The target is a hydrogenase maturation protease from Alphaproteobacteria, or possibly one domain of it. Its binding site is made mostly of loops, including the largely hydrophobic N-terminal stretch, with strands and a helix contributing at the edges.

Target sequence: MVLPPVADLMPLDVVVIGCGNPNRSDDGVGPHLIAQMRENGVPEHTRIFDGGTDGMSVMYSARGATHLIIVDARVPEGSPGTIYEVPGEVLEAPPNNSLNLHDFRWDHALYAGRRIYGDAFPKTTSVLLIEAATLELGLGLSDEVSRAARTVECRIRDLIDTWSEA

Starting nanobody sequence: QVQLQESGGGSVQPGGSLTLSCAASGYTDGIRVMGWFRQAPGKENEGVAAISINTGSTTYADSVKGRFTISRDNAKDTVYLRMNSLKPEDTAIYYCASRRLDERTGKLEDYWGQGTQVTVSS

Residues are numbered sequentially along each chain, not by an antibody scheme, and belong to the nanobody unless assigned to the target. All structures and effects described here were predicted by a model and may not reflect real binding.

In the starting complex, framework residues F37, N45, Y95 and W112 cradled the target's N-terminus. CDR2 lay along target L9, P11, L12 and H45, while CDR1 and CDR3 reached toward target V6, M10 and R63. Each candidate was made from the best design so far, called the parent sequence, and compared with it.

The first candidate combined A50Y in CDR2 with R99F and D110R in CDR3. Following these substitutions, the target was predicted to be bound far worse than by the parent sequence. A50 had rested against target L9 and P11, R99 against target V6, A7 and M10, and D110 against target V6. The variant could not be placed reliably, so its contacts are unknown. Aromatic rings may have crowded this surface, but no single substitution could be blamed.

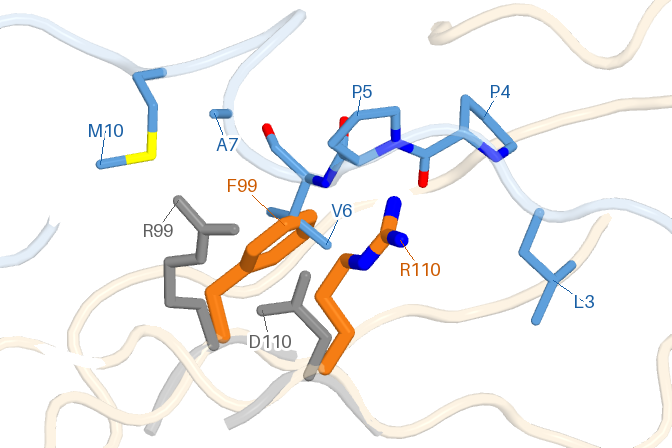
R99F and D110R near target V6, A7 and M10, with the variant laid onto the parent's pose, old side chains in gray, new ones in orange and target residues in blue. Dashes in these pictures mark polar contacts in a single prediction; the discussion ignores those that don't recur across predictions.

The next candidate, carrying L101I and D110N in CDR3, was predicted to bind about as well as the parent sequence. Isoleucine kept the leucine's contact with target R63 and also reached target A120. N110 no longer held target V6, and V33 lost target M10. These gains and losses may have balanced, and neither substitution was kept.

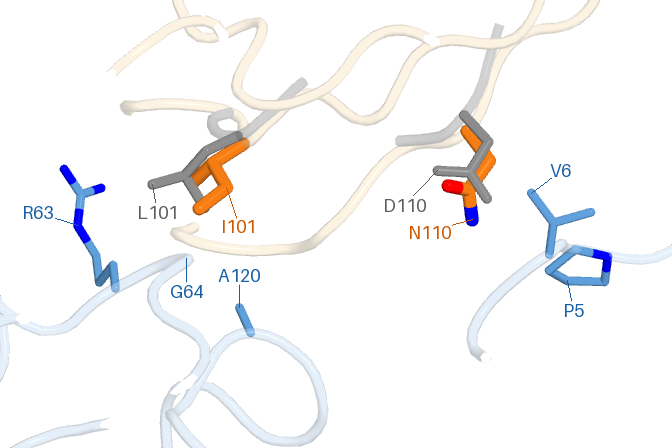
L101I and D110N with target P5, V6, R63, G64 and A120.

In silico, S57G in CDR2 together with L108I in CDR3 lowered affinity for the target. S57 had hydrogen-bonded to target H45 and the backbone of target L12, whereas glycine, lacking a hydroxyl, only grazed the surface. I108 kept target A120 and added target D119. The missing hydrogen bonds were the likelier cause, although the pair was not separated.

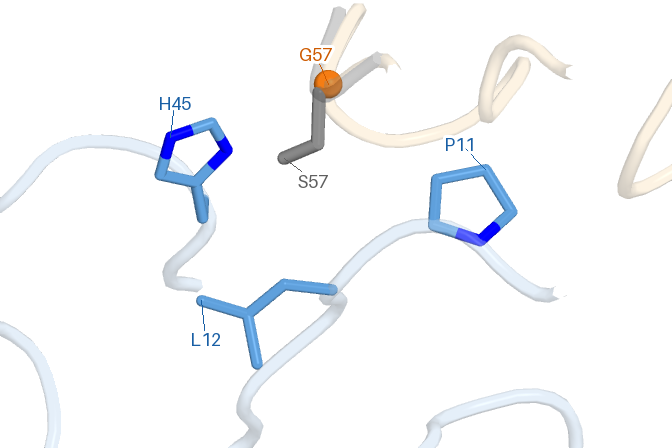
S57G with target P11, L12 and H45.

G30N in CDR1 and R99Q in CDR3 were expected to strengthen the complex. Position 30 made no lasting contact before or after. Q99 retained target V6 but gave up target A7 and M10. Meanwhile, R32 moved away from the like charge of target R47 and shifted its backbone hydrogen bond from target R63 to G64. Removing a charge beside a hydrophobic stretch and easing repulsion could both have helped. The pair was carried forward in a new parent sequence.

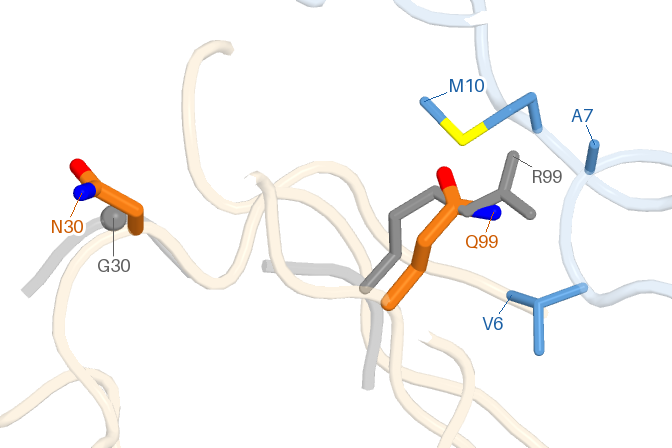
R99Q and G30N with target V6, A7 and M10.

Following V33I in CDR1 and D110E in CDR3, predicted binding was about the same as for the parent sequence. I33 covered target M10 and P11 as valine had. E110 preserved the aspartate's packing on target V6 and the backbone hydrogen bond it made there in this parent. An extra carbon at each position apparently fitted without adding anything useful, and the parent was retained.

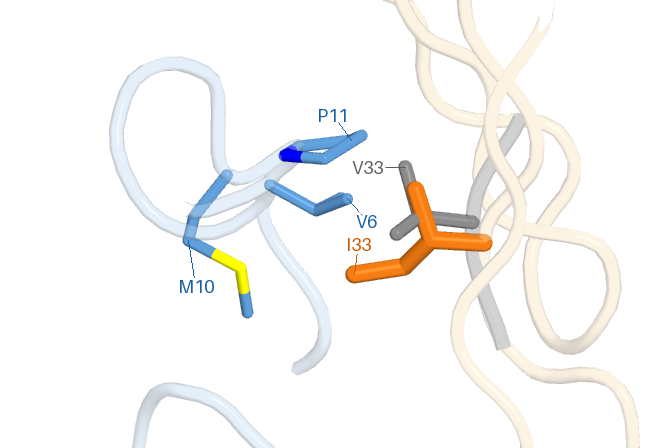
V33I with target V6, M10 and P11.

The variant with S57L in CDR2 and S98A in CDR3 was a far worse predicted binder than the parent sequence. Leucine still touched target H45, but could not supply the serine's hydrogen bonds to it or to target L12. The disturbance spread: N54 lost its hydrogen bond to target D13 and its contact with target R47, and V33 left target P11. Position 98 only brushed target V6 in either form, so suspicion fell mainly on the leucine.

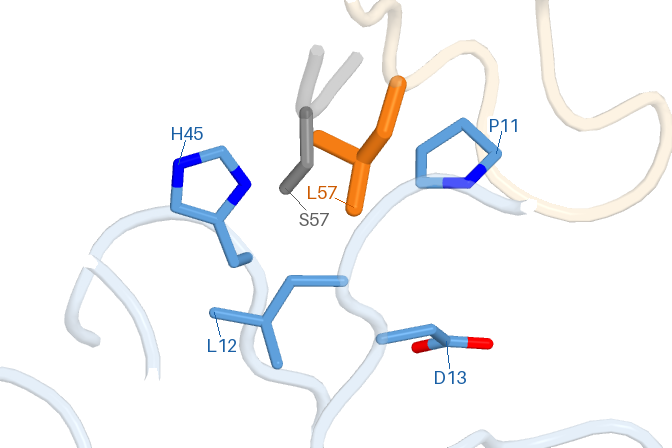
S57L with target P11, L12, D13 and H45.

In silico, T58G in CDR2 with L101S in CDR3 reduced affinity. T58 had only skimmed target P11, and glycine made no stable contact. The short, polar S101 lost the leucine's packing against target R63. S57 also lost its hydrogen bond to target L12, and E103 its salt bridge to target R63 and hydrogen bond to target Y60. A more flexible CDR2 and a poorly supported CDR3 were both plausible causes.

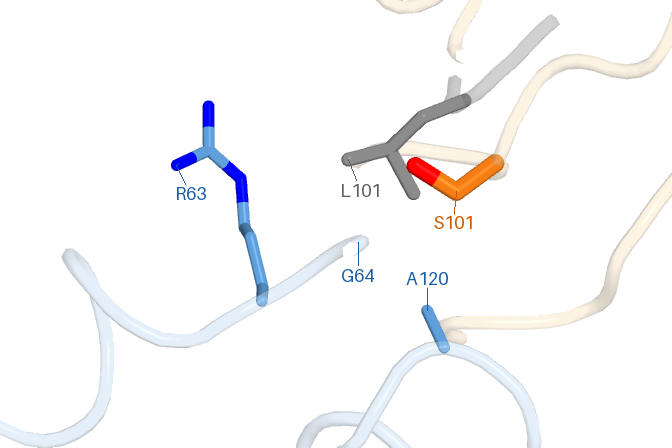
L101S with target R63, G64 and A120.

T58V alone was expected to leave the complex about as stable as before. Valine has nearly the shape of threonine, with a methyl in place of the hydroxyl, and made the same marginal contact with target P11. The hydroxyl thus seemed dispensable, but the substitution offered no gain and was dropped.

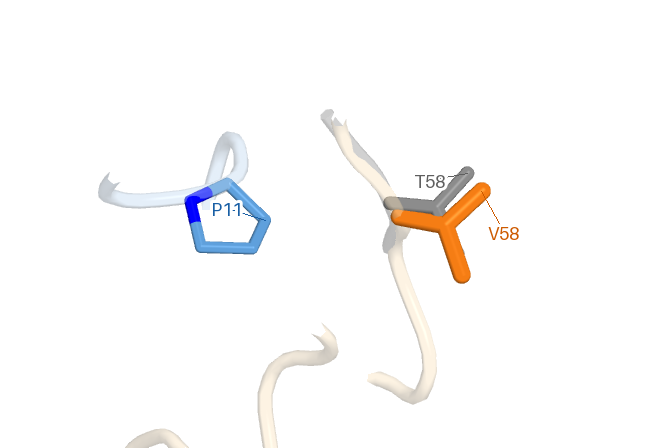
T58V beside target P11.

Following S98H in CDR3, the target was predicted to be bound about as well as by the parent sequence. Histidine, like serine, stayed at the fringe of target V6. T59 replaced F37 against target L9, and R32 lost a contact with target M10. Position 98 appeared to contribute little directly, and serine was retained.

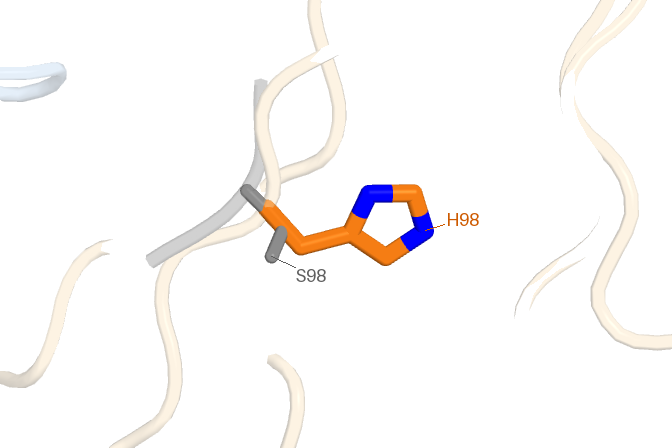
S98H, with no target residue close enough to be drawn.

The candidate carrying only D110N was a better predicted binder than the parent sequence. The aspartate had packed on target V6 and hydrogen-bonded to its backbone, yet asparagine made no persistent contact, and Q99 let go of target V6 too. F37 moved from target L9 to P5, while T59 picked up target L9. The contacts did not clearly explain the gain, though shedding a charge near a hydrophobic segment may have helped. D110N had brought no net benefit alongside L101I, when R99 was still present, so its value probably depended on context. It joined the parent sequence.

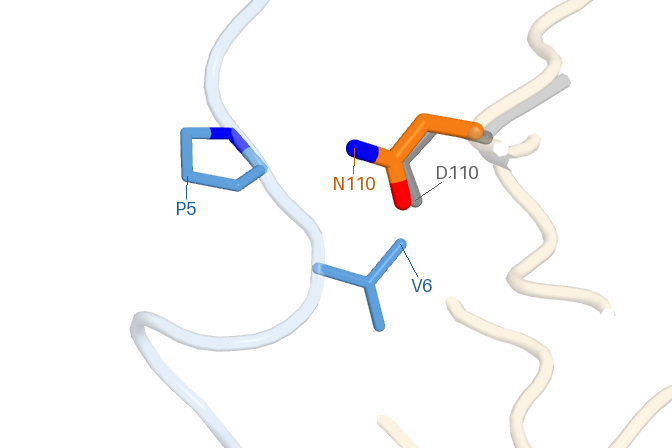
D110N with target P5 and V6.

In silico, S52T in CDR2 sharply lowered affinity. Threonine lay against target P11 just as serine had, but N54 lost its hydrogen bond to target D13, and T55 lost its own to the backbone of target L12. The added methyl group probably nudged the loop out of alignment. Even a conservative substitution can be costly where it disturbs its neighbours' hydrogen bonds.

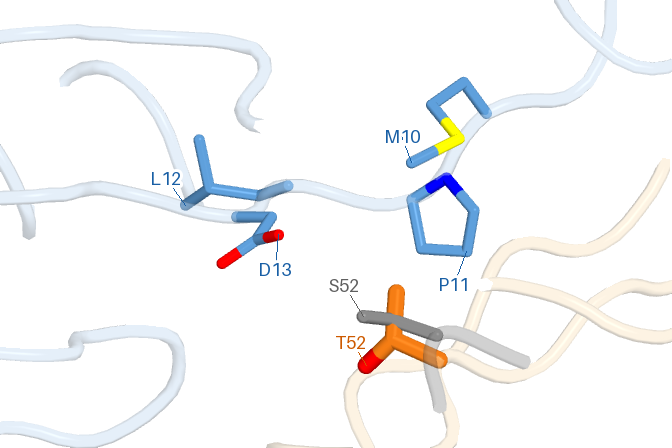
S52T with target M10, P11, L12 and D13.

D29Y and R32N in CDR1, combined with K107G in CDR3, were expected to strengthen the complex. Positions 29 and 107 had no regular contact with the target in either form. N32 kept the arginine's packing and backbone hydrogen bond at target G64, without bringing a positive charge near target R47 and R63. L101 gained contact with target G64, while E103 lost its salt bridge to target R63. Reduced repulsion was a reasonable explanation, but no substitution was tested alone. All three entered the parent sequence.

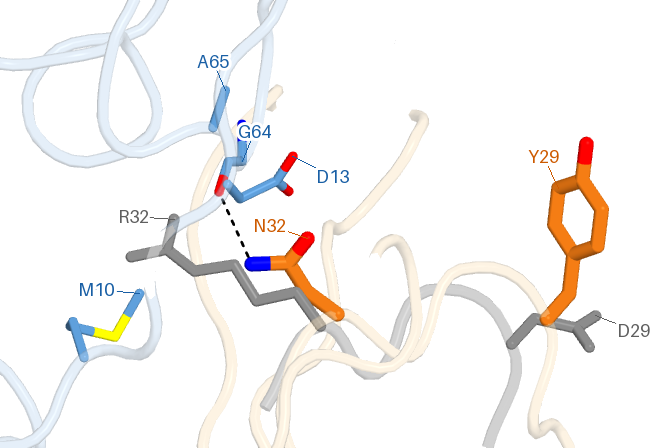
R32N and D29Y with target M10, D13, G64 and A65.

Following I51G and N54S in CDR2, predicted binding was far weaker than for the parent sequence. S54 still touched target R47 but lost the asparagine's hydrogen bond to target D13, presumably because it was too short. Position 51 hardly met the target either way, although isoleucine here usually packs into the nanobody's core, so glycine may have loosened the loop's base.

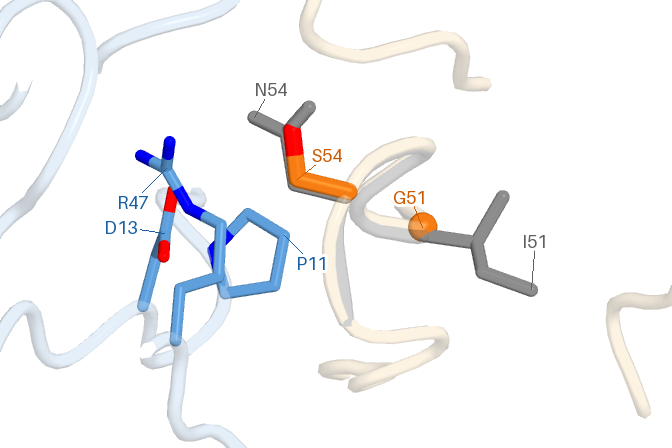
N54S and I51G with target P11, D13 and R47.

The variant with L101D and G106E in CDR3 was a far worse predicted binder than the parent sequence. D101 formed a salt bridge with target R63 but lost the leucine's contact with target G64, and N32 lost its hold on that glycine as well. E106 remained peripheral, with the like-charged target D119 nearby. The new salt bridge apparently could not offset the lost packing and possible repulsion.

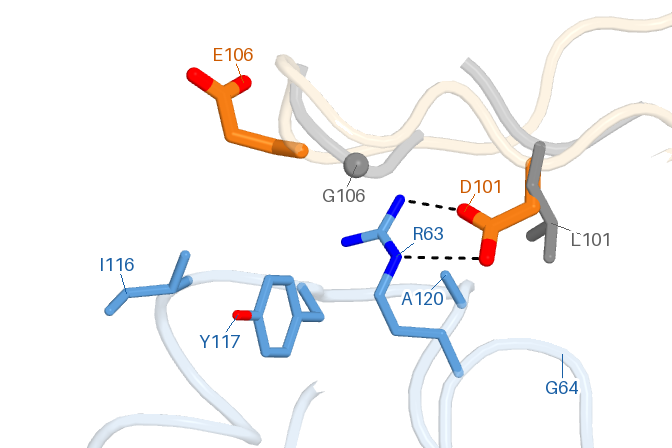
L101D and G106E with target R63, G64, I116, Y117 and A120.

In silico, T55N with S57M in CDR2 greatly reduced affinity. N55 kept the hydrogen bond to the backbone of target L12 but no longer packed against target D13. Methionine touched target P11 and H45, yet lost the serine's hydrogen bonds to target L12 and H45. As with glycine and leucine at this position, the missing hydroxyl was a likely contributor.

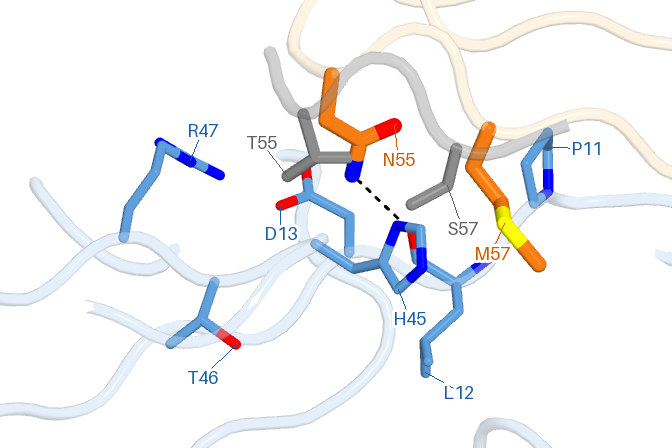
T55N and S57M with target P11, L12, D13 and H45.

T55S in CDR2 and L108D in CDR3 were expected to weaken the complex severely. S55 reproduced the threonine's contacts with target L12, D13 and H45, but neighbouring N54 lost its hydrogen bond to target D13. L108 had packed against target D119 and A120, whereas aspartate scarcely reached them. Repulsion from target D119, a shifted CDR2, or both could have been responsible.

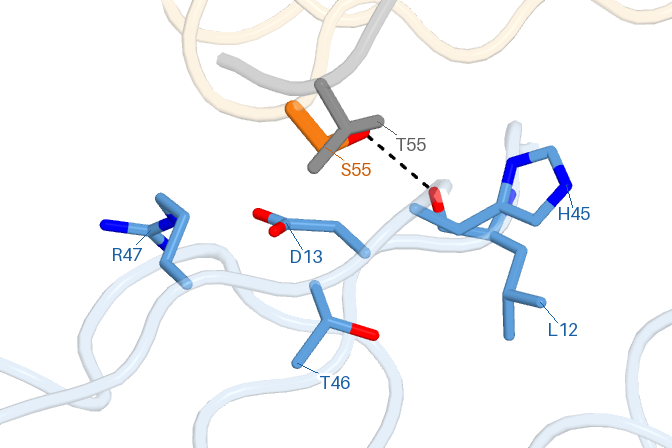
T55S with target L12, D13, H45, T46 and R47.

The best design overall carried D29Y, G30N, R32N, R99Q, K107G and D110N. It was predicted to bind far better than the starting nanobody, with a confidently modelled interface.

Final sequence: QVQLQESGGGSVQPGGSLTLSCAASGYTYNINVMGWFRQAPGKENEGVAAISINTGSTTYADSVKGRFTISRDNAKDTVYLRMNSLKPEDTAIYYCASQRLDERTGGLENYWGQGTQVTVSS

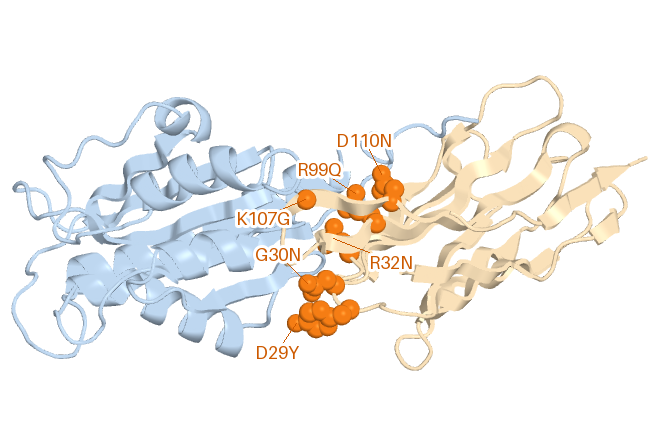
The final complex, with the target in pale blue, the nanobody in pale orange and side chains that differ from the start as orange spheres.

For this target, the predictions favored a closely fitted, polar CDR2: a small serine at 52 against target P11, N54 bonding to target D13, T55 bonding to the backbone of target L12, and S57 bonding to target L12 and H45. Around this core, the favored design placed nonpolar V33 and A50 on target P11, L101 on target R63 and G64, and L108 on target D119 and A120. Framework residues F37, N45, Y95 and W112, which were never varied, held the target's N-terminus.

The predictions also favored neutral amides over charged side chains at 32, 99 and 110, although only D110N was tested alone. They argued against branching at 52 and, from combined substitutions, against removing the hydroxyl at 57, altering 54 or 55, adding bulk at 50, putting glycine at 51 or 58, and placing acidic residues at 101, 106 or 108.